Scientist: How can a small protein cover exposed hydrophobic side chains while satisfying the backbone hydrogen-bonding groups beside them? That is the problem posed by this site on a glycosyltransferase subfamily 4-like N-terminal domain-containing protein from the Terrabacteria group.

The target is: MKIGLDYWQVISHYPEYFQALVDAMAAQGHEVHIVSAIGRGRIGTIENEVKSVLTGFAACHEVVFSNPRQSPELKLAKCQELGITVFYDDRDDVCRLLNHNGILAMRVTRKDDRRSDVEAERN

The starting 68-residue minibinder is: QVSPNSKVITLGRLVIISPKKPSKSKAAKKQRKIAKKFLKAKKKVAKALKKLEKKGVPFPQITASLIQ

Predicted structure:
Amino acid sequence: MKIGLDYWQVISHYPEYFQALVDAMAAQGHEVHIVSAIGRGRIGTIENEVKSVLTGFAACHEVVFSNPRQSPELKLAKCQELGITVFYDDRDDVCRLLNHNGILAMRVTRKDDRRSDVEAERN
Amino acid sequence: QVSPNSKVITLGRLVIISPKKPSKSKAAKKQRKIAKKFLKAKKKVAKALKKLEKKGVPFPQITASLIQ
């Protein structure tokens, strides 16, 4: 099966845990995909940073927004396109949208970070 | 009254909560279909998540809601 991970506040905050998760999922024949929203002027940034901290994932998918409020719907659309059925994200709005659409959302508790959920996506 | 006691999502602790008397509304039917998908997804990743727990890597708090 296919599992999705957000990058910011997920992999970036818990790289050891998510590396172990990628390894455990791959050992059971699952694919781990990274799906993260990004603004047009920053395309490629997440892919470069992910490759510096994580190995063994199947692919990195940057979903490009014009307005950061589009991020939940863009992530949903990409998950549906890929057939992702489990997704890890720190944002409540993303997790609620995915759950409503039959994707098992794993809400990652944010570290001691005082920024808003929208700002956590680095737009 | 809801107690927000989040479950750490590892394995087997996920509970599918259904109404005692299921409504025939479009929304209630959709929720039952979604709950079945979540149970299937949980079962498919259960072994991997169980092995992950045994590694002793620091575990962030992760929660899943199977009901709205």

Colleague: All the structures and binding outcomes here are computed rather than measured.

Scientist: How does the binder fare with K55V/P60W/A64M/S65F?

Colleague: It ranks far worse, so the start stays. Loop residue P60 originally rests against target Y14 and Y17, while strand residue S65 hydrogen-bonds through its backbone to target N99. Bulkier replacements may crowd these sites, but the candidate cannot be placed reliably.

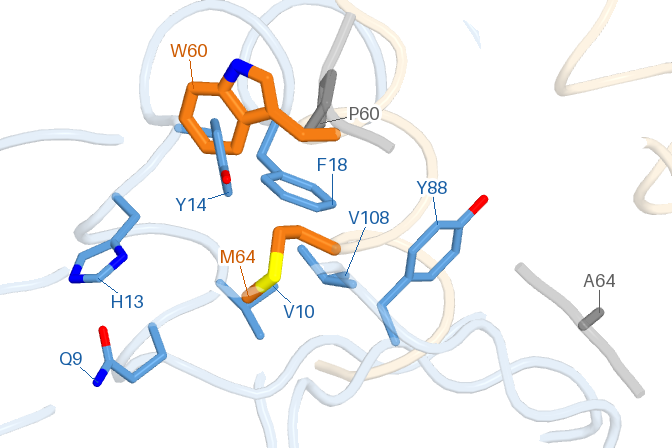
P60W and A64M are overlaid on the earlier pose near target Y14 and Y88, with old side chains gray, new ones orange and target residues blue. Dashes in these pictures mark polar contacts in a single prediction; a bond that most other predictions lack is treated as absent in the text.

Scientist: What about F59V in that loop?

Colleague: It ranks far better and becomes the best design so far. Either side chain touches target Y17, but the binder shifts: its Q31 gains hydrogen bonds to target N99 and the I103 backbone, while its I34 leaves target H100 and G102. The smaller valine may permit better seating.

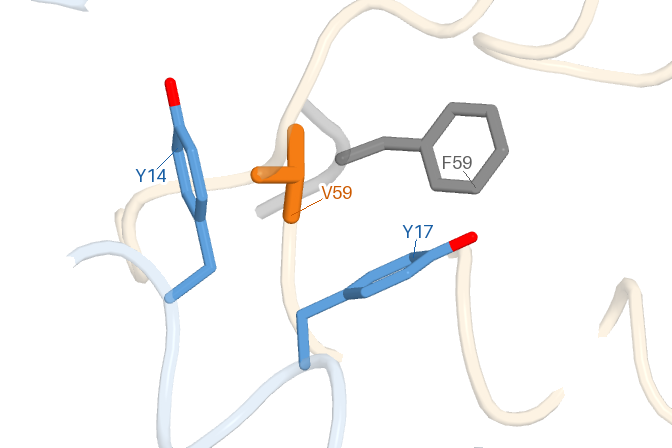
F59V is shown beside target Y14 and Y17.

Scientist: And adding A27S/K30T/A41Q/I62M?

Colleague: Binding becomes far less likely, by the model. Beforehand, helix residue A41 meets target M25, and strand residue I62 meets target Y17, Y88 and M106. That packing may suffer, but no dependable pose emerges to show it.

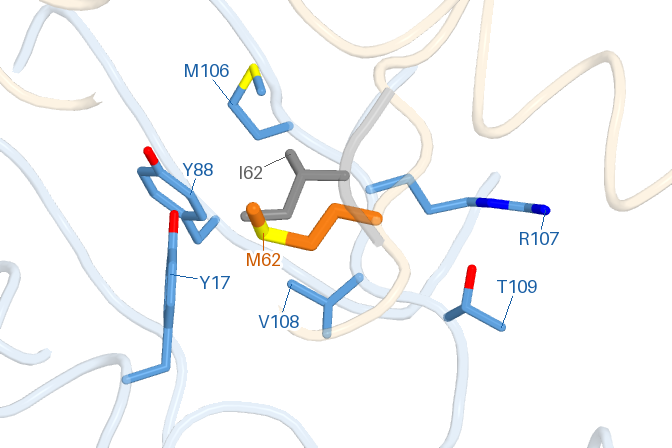
I62M is shown with target Y17, Y88 and M106.

Scientist: What does I34G/F38D/V59E/I67V do?

Colleague: It ranks worse. Binder F38 reaches from the helix to target M1, I3, M25, V86, L104 and M106, whereas aspartate keeps only V86. Glycine at 34 also gives up packing against target T85 and L104. Lost hydrophobic cover is a plausible cause, though no substitution is isolated.

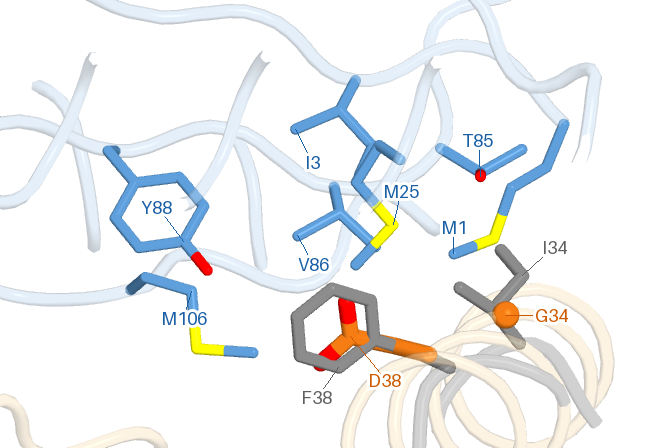
F38D and I34G appear near target M25, T85 and V86.

Scientist: Does K44L, on the helix, matter?

Colleague: The ranking is about the same, so lysine stays. Both side chains lie against target Q28, suggesting that either hydrocarbon stretch serves.

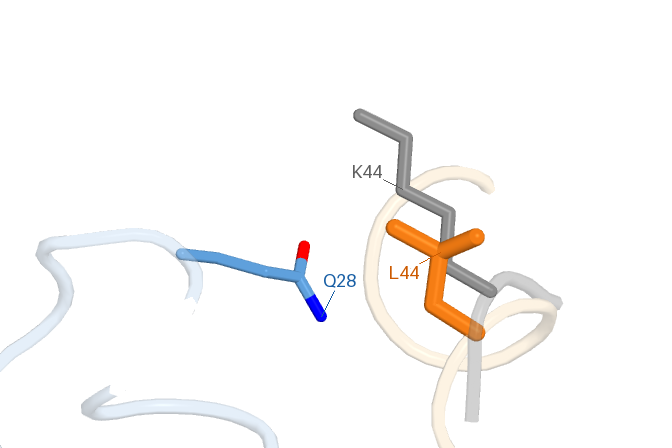
K44L is shown beside target Q28.

Scientist: And nearby K42Y?

Colleague: It is predicted to stabilize the complex and is carried forward with F59V. Lysine leans on target L21, whereas tyrosine hydrogen-bonds to target Y17. An uncharged ring with a polar tip probably suits this largely hydrophobic neighborhood.

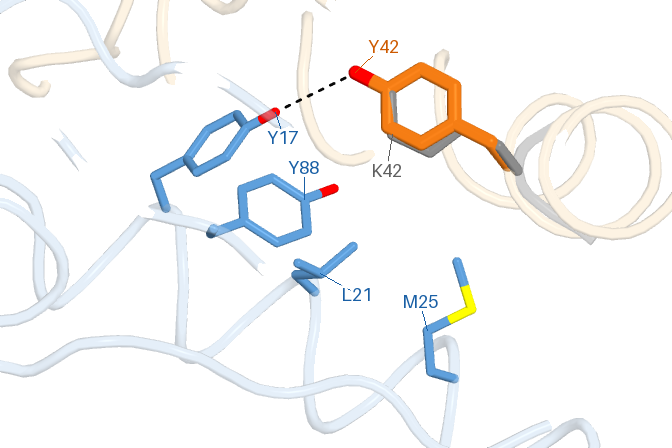
K42Y appears with target Y17, L21, M25 and Y88.

Scientist: How about I34T?

Colleague: It ranks about level and is not kept. Threonine, branched like isoleucine, preserves the contacts with target T85 and L104.

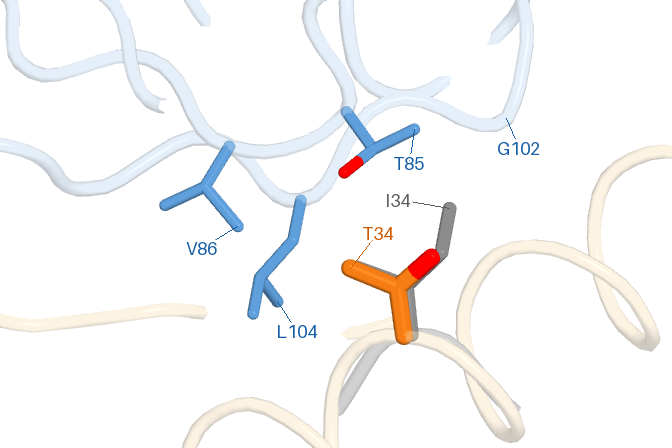
I34T is shown near target T85 and L104.

Scientist: What happens with R13N/A41S/L49A/S65Q?

Colleague: This candidate ranks better, and all four substitutions enter the best design so far. S41 retains alanine's contacts with target M25 and Q28 and adds a hydrogen bond to target H30. A49 keeps target Y17 but loses A20 and L21, loop residue N13 now grazes Y17, and Q65 preserves the backbone bond to target N99. The serine hydroxyl may help, but credit belongs to the set.

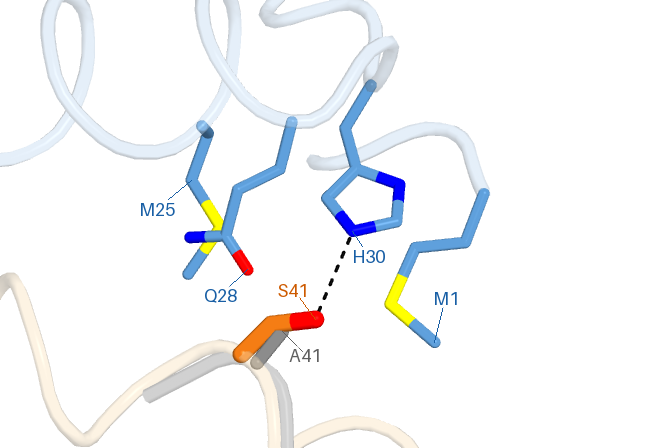
A41S appears among target M25, Q28 and H30.

Scientist: And L14E/K37F/L52F/T63Y on top of that?

Colleague: It is predicted to destabilize the complex, despite added contacts. F37 reaches target M1 and H30, F52 adds target A20, and Y63 gains a hydrogen bond to target R107. Strand residue E14 keeps leucine's contact with target M106 and hydrogen-bonds to target Y17 and Y88. Partly burying its charge may cost more than those bonds repay.

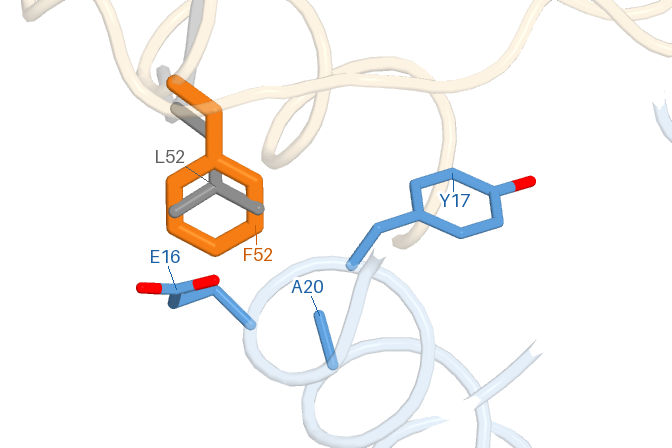
L52F is shown with target E16, Y17 and A20.

Scientist: Where does Q31F/I62Y/A64T/L66E rank?

Colleague: Far worse. F31 touches target L104 but cannot make glutamine's hydrogen bonds to target N99 and I103. Y62 gains hydrogen bonds to target Y17 and Y88, and T64 to the target A105 backbone, while E66 has no consistent partner. Losing the glutamine's bonds or crowding the strand could outweigh the gains.

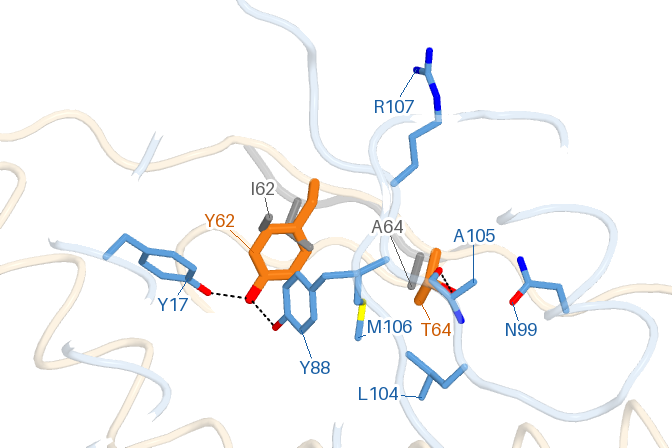
I62Y and A64T appear near target Y17, Y88 and A105.

Scientist: What of I34L/S41Q/Y42R/L52V, all on the helix?

Colleague: By the model, it is far less likely to bind. The binder moves, taking position 41 from target M25, Q28 and H30 to T85, V86 and L104. Position 42 loses its hydrogen bond to target Y17, and binder Q31 loses one to target N99. The substitutions together seem to unseat the helix.

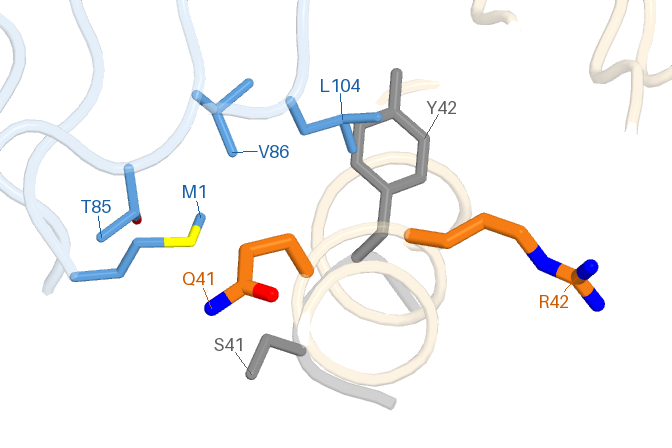
S41Q and Y42R appear near target T85, V86 and L104, with the old binder overlaid on the new pose.

Scientist: What does I67V do alone?

Colleague: The rank hardly moves, and isoleucine stays. Both loop side chains touch target N99 and H100, so the extra carbon appears dispensable.

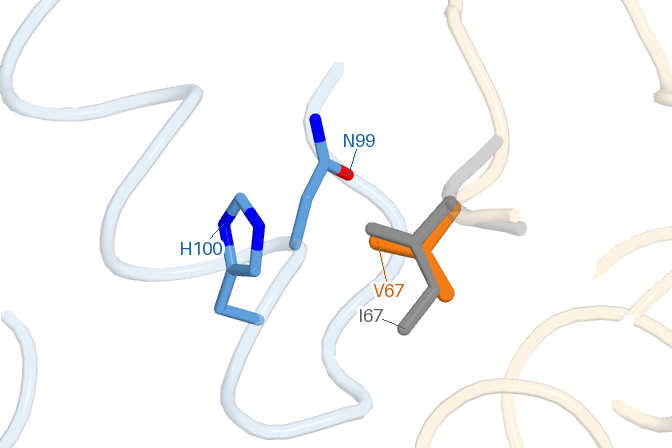
I67V is shown beside target N99 and H100.

Scientist: And A27Q, on the helix?

Colleague: Predicted stability is essentially unchanged, so it is left out. Glutamine settles against target N101 and G102, which alanine only brushes, but binder Q31 loses its packing against target N99, perhaps offsetting that.

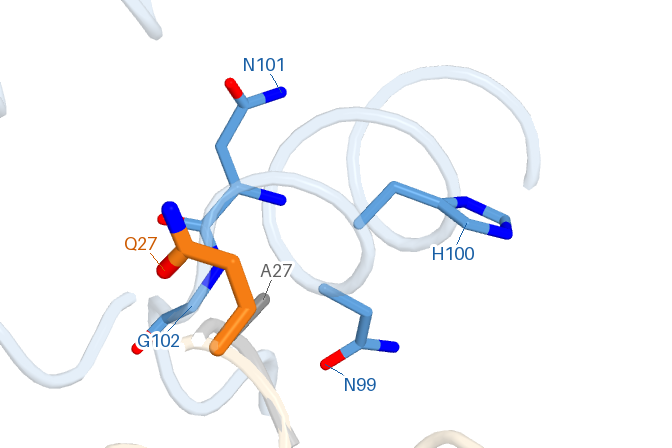
A27Q appears near target N101 and G102.

Scientist: How does K44L fare in this newer background?

Colleague: Again it ranks about the same and is not adopted. Leucine rests on target Q28, which lysine now only skims, with no evident benefit.

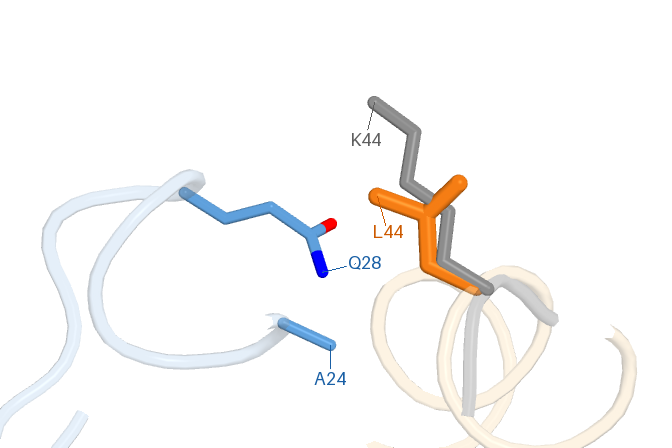
K44L is shown with target A24 and Q28.

Scientist: What about Q61E in the loop?

Colleague: The model finds it about as likely to bind, and glutamine remains. The hydrogen bond to target R114 disappears, but the backbone bonds to target T109 persist and may matter more.

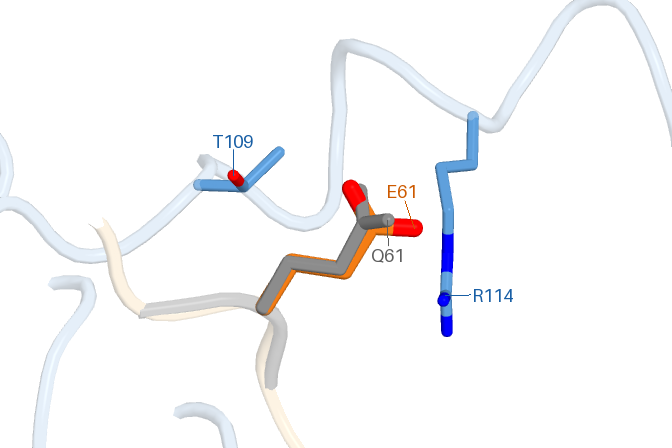
Q61E appears with target T109 and R114.

Scientist: And L14M/L52F/T63N/I67V?

Colleague: It roughly ties with the best design so far, which stands. M14 still meets target M106, N63 keeps the backbone pairing with target R107, and V67 retains its partners. F52 adds target A20, and binder E53 gains a salt bridge to target K111, without a net advantage.

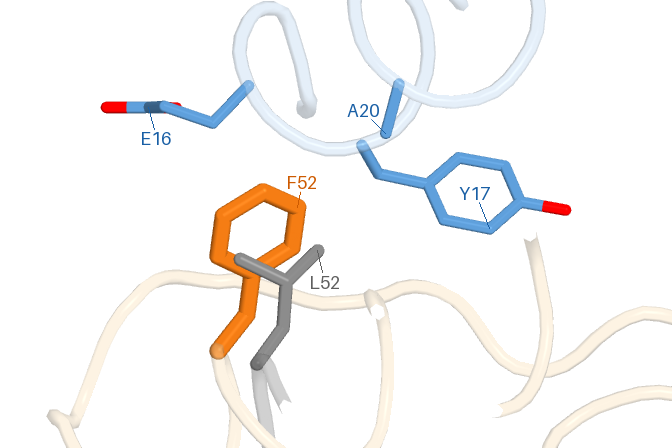
L52F is shown beside target E16, Y17 and A20.

Scientist: How does P60K compare?

Colleague: It ranks about the same and is set aside. Lysine keeps target Y14 and trades Y17 for T109, while binder I62 picks up Y17, possibly compensating.

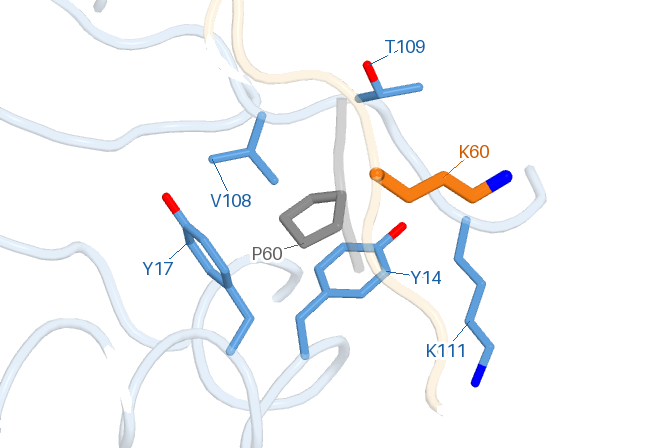
P60K appears near target Y14, Y17 and T109.

Scientist: Which design is best overall?

Colleague: The one carrying R13N/A41S/K42Y/L49A/F59V/S65Q, which ranks far better than the start and has a confidently predicted interface.

Its sequence is: QVSPNSKVITLGNLVIISPKKPSKSKAAKKQRKIAKKFLKSYKKVAKAAKKLEKKGVPVPQITAQLIQ

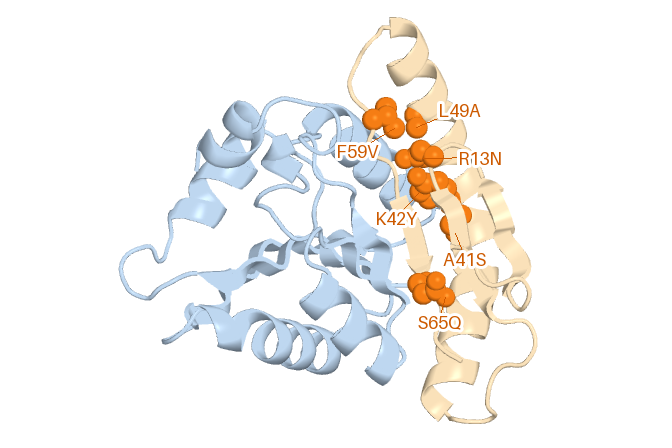
The whole final complex shows the target pale blue, the binder pale orange and side chains differing from the start as orange spheres.

Scientist: So what does this target want from a binder?

Colleague: The predictions favor a helix covering the hydrophobic patch and a strand pairing with the target's backbone. Aromatic F38 and branched, nonpolar I62 cover the area around target Y88 and M106, while binder positions 61, 63 and 65 make backbone hydrogen bonds to target T109, R107 and N99.

The clearest preferences, from single substitutions, are compact valine over phenylalanine at 59 and tyrosine over lysine at 42. An amide at 31 for target N99 and I103, and a small hydroxyl at 41 for target H30, also look favorable, though that evidence comes from grouped changes. Binder positions 27, 34, 44, 60, 61 and 67 tolerate the single replacements tried.

The grouped results argue, less certainly, against acids at 14 or 38, glutamine at 41, and replacing Q31 or I62. Extra contacts at the rim bring little predicted gain, so avoid sacrificing the central packing and hydrogen bonds for them.